# Minibinder variants against a DUF2218 domain-containing protein

The target is a DUF2218 domain-containing protein from Micromonosporaceae.

Target sequence: MPRSEAHVRTPRSRRHLTHLCEHFATAVPVKWTADQGLIDFGFGTCRIDATDDSLTLHADSDDDIGLARVEYLVGEHLERAGARESLAVDWQPAGG

Starting binder sequence: MTMEEFIERRRRQIYASGVSPEVKADFERLARKWREAVAAGASEDEIAKQERDFSVWAHLVLHQ

Computed backbone of the complex, before any changes:
Amino acid sequence: MPRSEAHVRTPRSRRHLTHLCEHFATAVPVKWTADQGLIDFGFGTCRIDATDDSLTLHADSDDDIGLARVEYLVGEHLERAGARESLAVDWQPAGG
Amino acid sequence: MTMEEFIERRRRQIYASGVSPEVKADFERLARKWREAVAAGASEDEIAKQERDFSVWAHLVLHQ
């Protein structure tokens, strides 16, 4: 299964996790705690892990097109929400 | 509303929005994939999955 991940340094990691999960929960199944999130888009998933100073995003899908969709939806939203921090989400291929 | 009517309504919304050409192209790829699956006689489960995925994706793109 195609997989990618992004590591984002931010002092607002848990705030961003909650905001991402709340946003997507309006349309898709989402479960989260203060430190972990799981978003099920149907065409792929995104798992989120937060520490005090970082978010790690783990995207996966059955194919490269679904993976790109997860990357776009999650990354674009996080970059918009973190624009004042100049957050950038840089997706890197991950071993399966 | 039929899936064809849904696709056409979403197409108008996507093309009127400020999304990138790549998102527009992805929309058309999804619409073509759905039509090809229907024409090929794909299973009811496969068609339903494609329709659900398409609907979810289109909604989220428009509500970024």
């Amino acid at each position: 299964m195609p997989r990618s991940e992004a590591h984002v340094r931010t002092p607002r990691s848990r705030r961003h996790l909650t905001h991402l999960c709340e946003h997507f929960a309006t349309a898709v199944p989402v479960k989260w705690t203060a430190d972990q999130g799981l978003i099920d888009f149907g065409f792929g998933t995104c798992r989120i892990d937060a520490t005090d100073d970082s978010l790690t995003l783990h995207a996966d899908s059955d194919d490269d097109i679904g993976l790109a969709r997860v990357e776009y939806l999650v990354g674009e939203h996080l970059e918009r929400a973190g624009a004042r921090e100049s957050l950038a989400v840089d997706w890197q291929p991950a071993g399966g | 509303m039929t899936m064809e009517e849904f696709i056409e309504r979403r197409r108008r919304q996507i093309y009127a929005s400020g999304v990138s050409p790549e998102v527009k192209a992805d929309f058309e790829r999804l619409a073509r994939k759905w039509r090809e699956a229907v024409a090929a006689g794909a299973s009811e489960d496969e068609i339903a999955k494609q329709e659900r995925d398409f609907s979810v994706w289109a909604h989220l793109v428009l509500h970024q």

Every structure and outcome here is predicted, and none is measured.

Variant 1. R29G, in the binder's second helix, is predicted to be unfavorable for binding. Binder R29 sits near target R69, so the change removes a pairing of positive charges, yet the variant has no reliable binding pose. Glycine's flexibility may cost the helix more than the charge relief is worth. The starting sequence remains the working design.

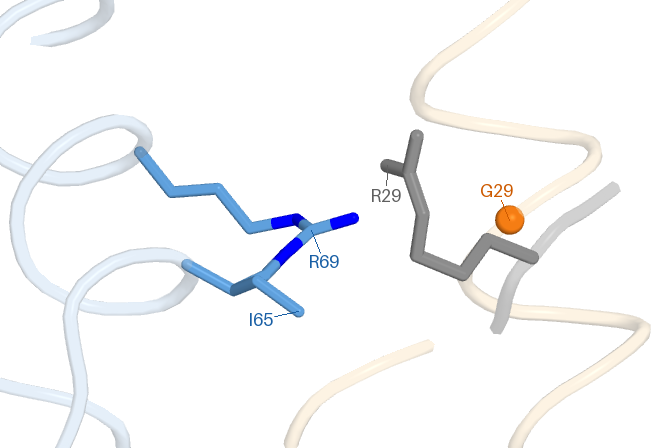
R29G beside target I65 and R69, with the old side chain in gray, the new residue in orange and target residues in blue. Throughout, dashed lines are the polar contacts of just the one model drawn; the text follows the consensus of the predictions, so the two can differ.

Variant 2. Calculations indicate that L60I, in the binder's third helix, strongly disfavors complex formation. L60 rests against a hydrophobic patch of target F24, A27, F41 and L73, whereas the isoleucine variant cannot be placed with confidence. Both side chains are nonpolar, so branching next to the backbone may be the problem.

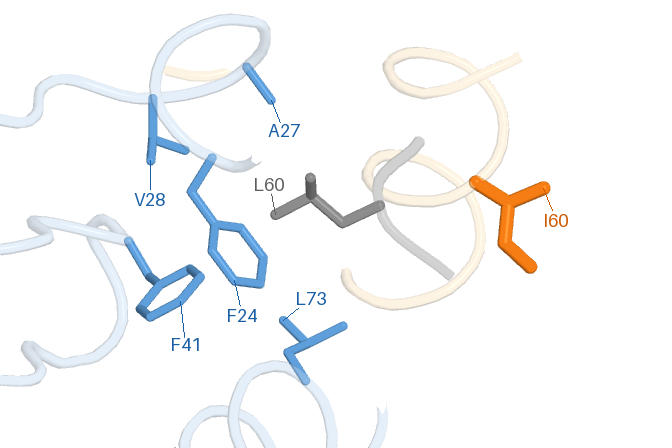
L60I among target F24, A27, V28, F41 and L73.

Variant 3. With V56L in the third helix, predicted binding appears greatly diminished. Binder V56 lies against target V28, and leucine leaves the arrangement of the complex uncertain. The longer side chain may not fit where valine does.

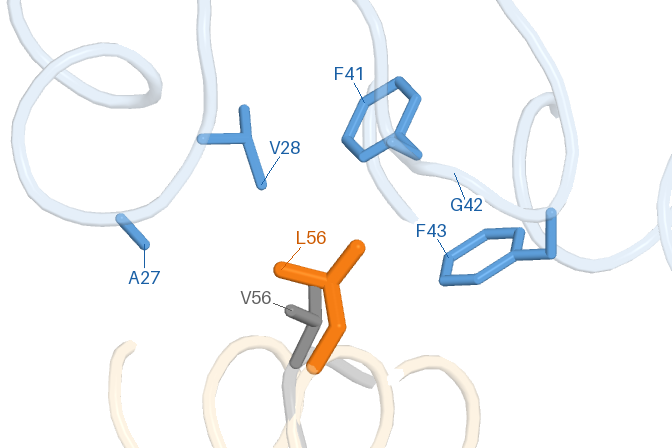
V56L, overlaid on the working design's pose, near target V28, F41 and F43.

Variant 4. Introduced into the working design, D26H produces a large loss in predicted binding. D26, in the binder's second helix, forms a salt bridge with target R69. Histidine cannot supply that negative charge, which may be why no dependable pose emerges.

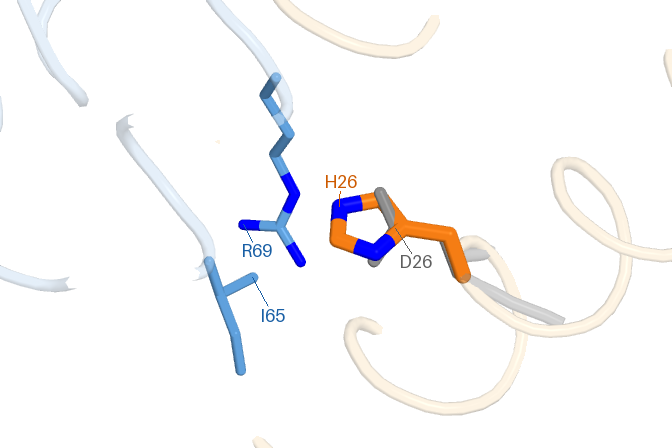
D26H, overlaid on the working design's pose, near target I65 and R69.

Variant 5. L30P is computed to be unfavorable for binding. Binder L30 leans on target R69, and the proline variant's placement is unresolved. Proline lacks the backbone NH needed for helical hydrogen bonding, so it probably distorts the second helix as well as removing leucine's packing surface.

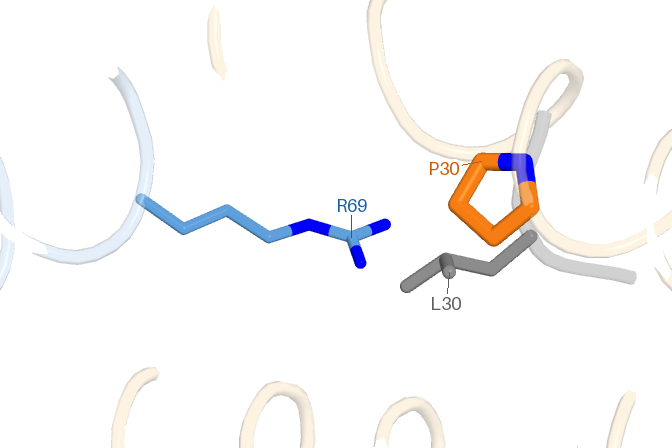
L30P beside target R69.

Variant 6. The calculations have D53V weighing heavily against complex formation. D53, in the binder's third helix, sits against target F43. A nonpolar residue might seem a natural partner for that ring, but the variant finds no convincing pose. Valine's modest helix propensity or the loss of a polar group could be responsible.

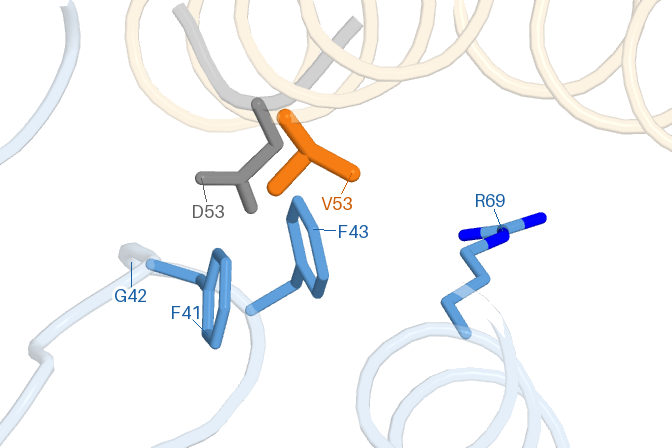
D53V, overlaid on the working design's pose, near target F41, G42, F43 and R69.

Variant 7. In the presence of Q64K, modelled binding appears enhanced. At the binder's C-terminus, glutamine rests against target E76, while lysine hydrogen-bonds to target Y72. The new bond plausibly explains the gain, and no salt bridge to E76 is seen. Q64K enters the working design.

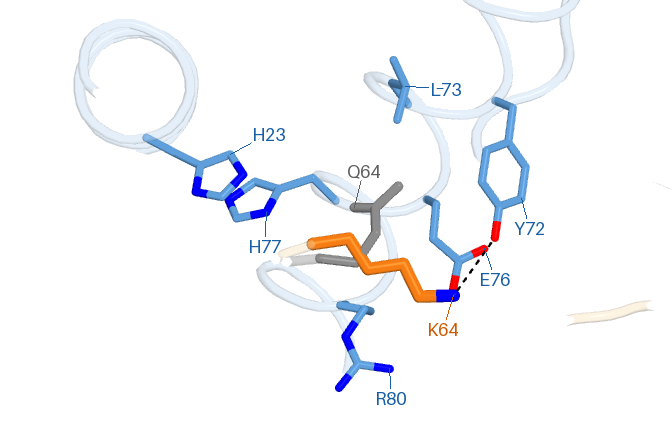
Q64K near target Y72, L73, E76 and H77.

Variant 8. Placed in this new working design, L60E causes a steep drop in predicted binding. Leucine's packing with target F24, A27, F41 and L73 gives way to a poorly defined complex. Burying a carboxylate among nonpolar side chains is likely to be costly, and L60 stays.

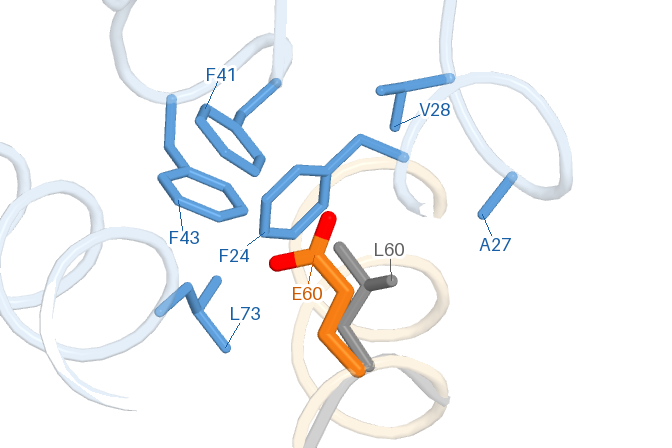
L60E, overlaid on the working design's pose, among target F24, A27, F41 and L73.

Variant 9. K64L is predicted to be highly favorable for binding. Lysine's hydrogen bond to target Y72 goes, but leucine nestles against target Y72, L73, E76 and R80, and its backbone hydrogen-bonds to target H77. The backbone of binder H63 also gains a hydrogen bond to target H23. Leucine seems to anchor the tail, using even the carbon stems of charged residues as a packing surface. K64L is carried forward.

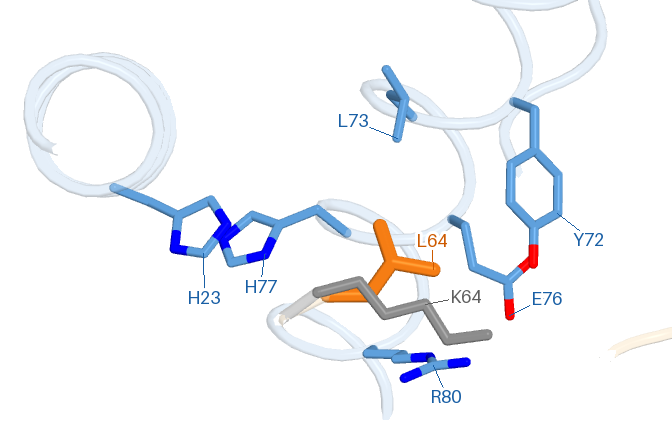
K64L among target H23, Y72, L73, E76, H77 and R80.

Variant 10. Calculations indicate that R29Y strongly disfavors complex formation. Tyrosine removes the like charge near target R69 and contacts target I65, while binder V56 picks up target F43. However, the salt bridge from binder D26 to target R69 disappears, which probably outweighs the added packing. R29 stays.

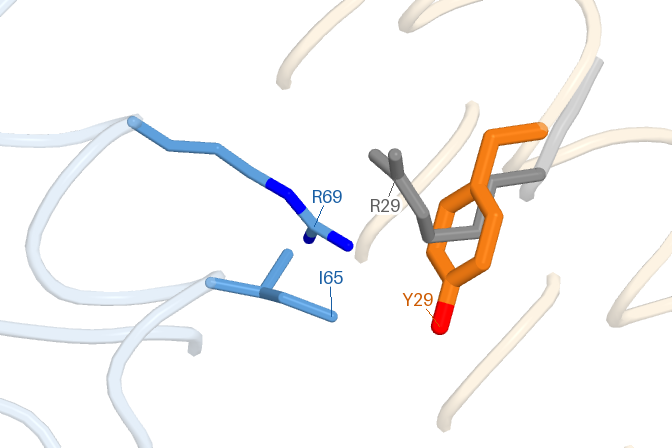
R29Y beside target I65 and R69.

Variant 11. With L64H, predicted binding appears sharply diminished. Leucine fits against target Y72, L73, E76 and R80, but the histidine variant has no trustworthy pose. A flat, polar ring seems a poor substitute for an aliphatic anchor, and L64 is kept.

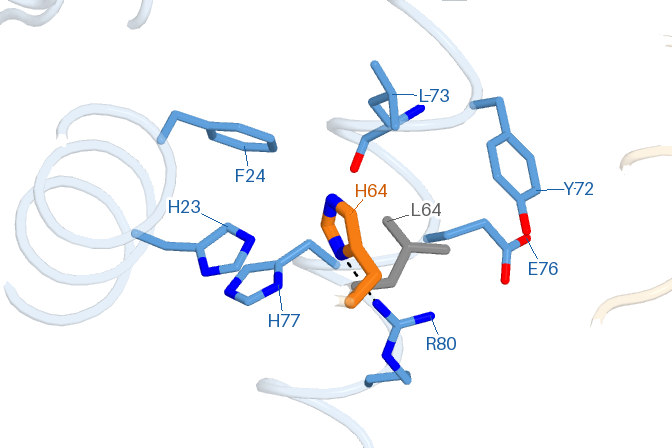
L64H among target Y72, L73, E76, H77 and R80.

Variant 12. Introduced into the working design, D53Y produces a loss in computed binding. Tyrosine keeps aspartate's contact with target F43, adds packing against target G42 and hydrogen-bonds to that glycine's backbone. Binder D26 and R29 also gain packing with target R69 and I65, respectively. These contacts do not explain the loss, and D53 stays.

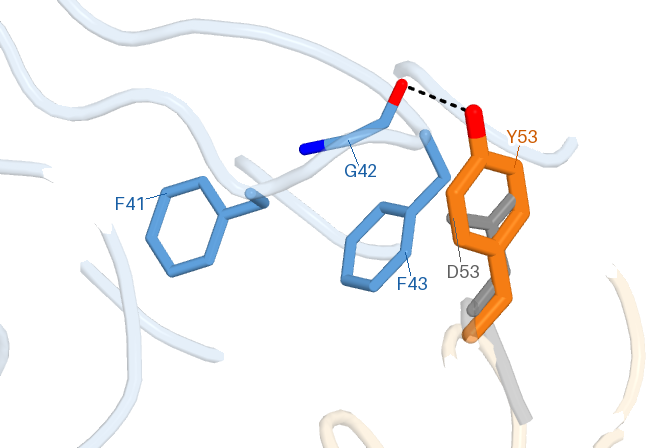
D53Y beside target F41, G42 and F43.

Variant 13. R52V, in the third helix, is predicted to be very unfavorable for binding. Binder R52 only grazes target loop residues F41 and G42, yet the valine variant cannot be positioned reliably. Such light contact hardly accounts for the result, though altered charge or a less stable helix might.

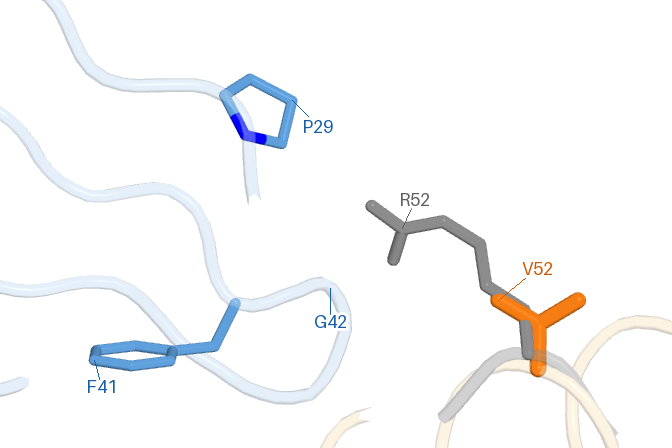
R52V near target P29, F41 and G42.

Variant 14. By calculation, V61F strongly disfavors complex formation. V61, late in the binder's third helix, just brushes target Y72 and L73, and with phenylalanine no clear binding mode emerges. There may be too little room for a ring, even though valine's contact is light.

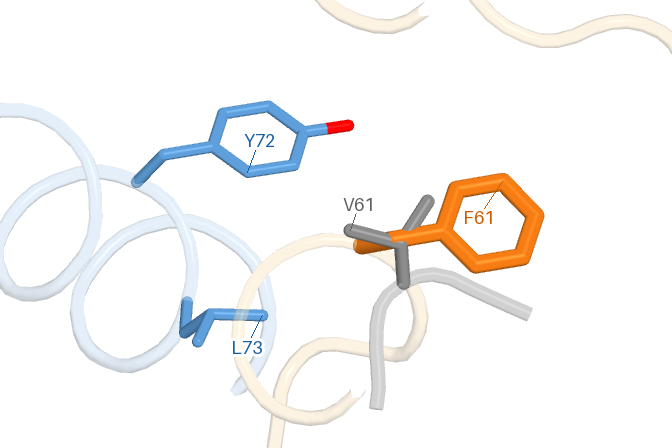
V61F, overlaid on the working design's pose, near target Y72 and L73.

Variant 15. In the presence of L60F, predicted binding appears enhanced. Phenylalanine retains leucine's contacts with target F24, A27 and L73, gives up F41, and reaches H23 and V28. Binder V56 also gains packing with target F43. The broad ring probably fills this hydrophobic patch better, with no charge or branching next to the backbone. L60F joins the working design.

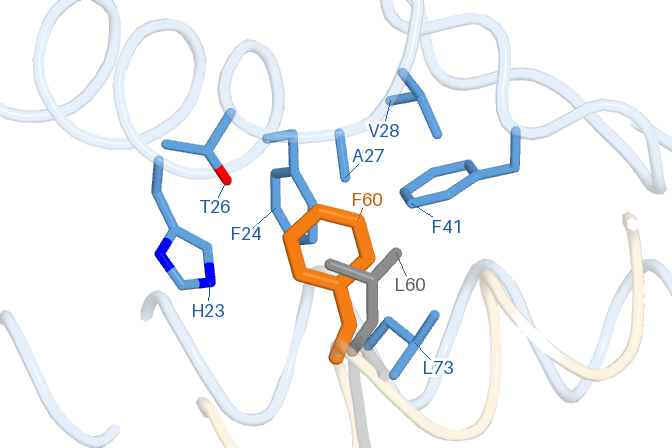
L60F among target H23, F24, A27, V28, F41 and L73.

Variant 16. Added to the working design, D26Y produces a large loss in modelled binding. Tyrosine trades the salt bridge with target R69 for packing against target A68. Binder W57 and V61 gain contacts with target L73 and Y72, respectively, and binder R29 no longer sits close to R69. Apparently none of this makes up for the lost charge pair, so D26 stays.

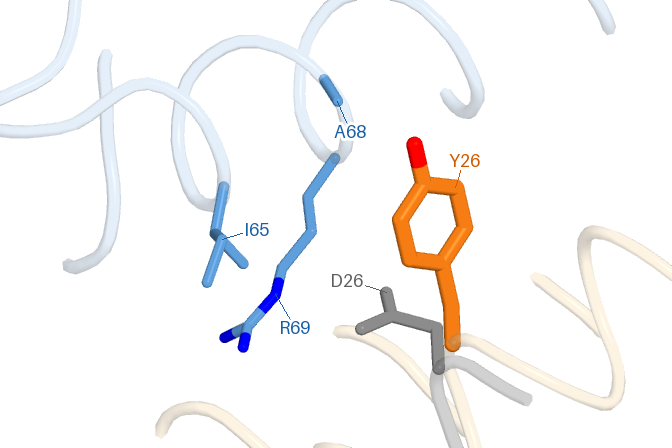
D26Y near target I65, A68 and R69.

Variant 17. R9L is predicted to be about neutral for binding. In the binder's first helix, neither arginine nor leucine makes lasting contact with the target, which fits the lack of effect. The change is not carried forward.

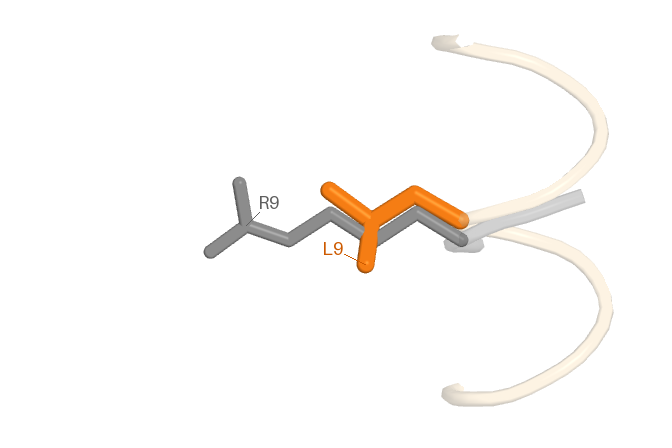
R9L, with no target residue close enough to be drawn.

The best design overall carries L60F and Q64L, the latter reached by way of lysine. Its predicted binding is far better than that of the starting design, and its interface is modelled with confidence.

Final binder sequence: MTMEEFIERRRRQIYASGVSPEVKADFERLARKWREAVAAGASEDEIAKQERDFSVWAHFVLHL

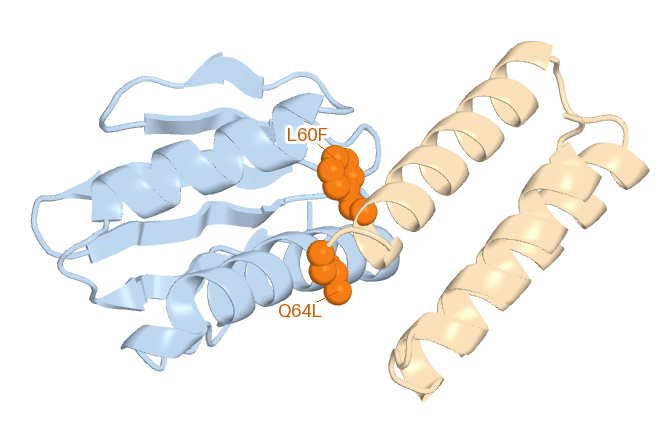
The final complex, with the target in pale blue, the binder in pale orange and the changed side chains, F60 and L64, as orange spheres.

Against this target, the predictions favor hydrophobic anchors near the binder's C-terminus. Of the residues tried, phenylalanine does best at position 60, against target H23, F24, A27, V28 and L73. Leucine does best at 64, against target Y72, L73, E76 and R80, with the binder's tail backbone hydrogen-bonded to target H23 and H77. The predictions also favor aspartate at 26, paired with target R69.

Around these, binder V23 contacts target Y72, binder L30 and W57 flank target R69, and binder D53, V56 and W57 meet target F43. Arginine is preferred at binder position 52, which hydrogen-bonds to the backbone of target F41 in the final complex, and at 29, despite the nearby like charge.

The changes to avoid, as modelled, are isoleucine or glutamate at 60, histidine at 64, extra bulk at 56 or 61, valine at 52 or 53, and helix breakers at 29 or 30. Tyrosine at 26, 29 or 53 creates new contacts yet lowers predicted binding, so extra packing alone is no reason to keep a change, especially when it costs the salt bridge to target R69.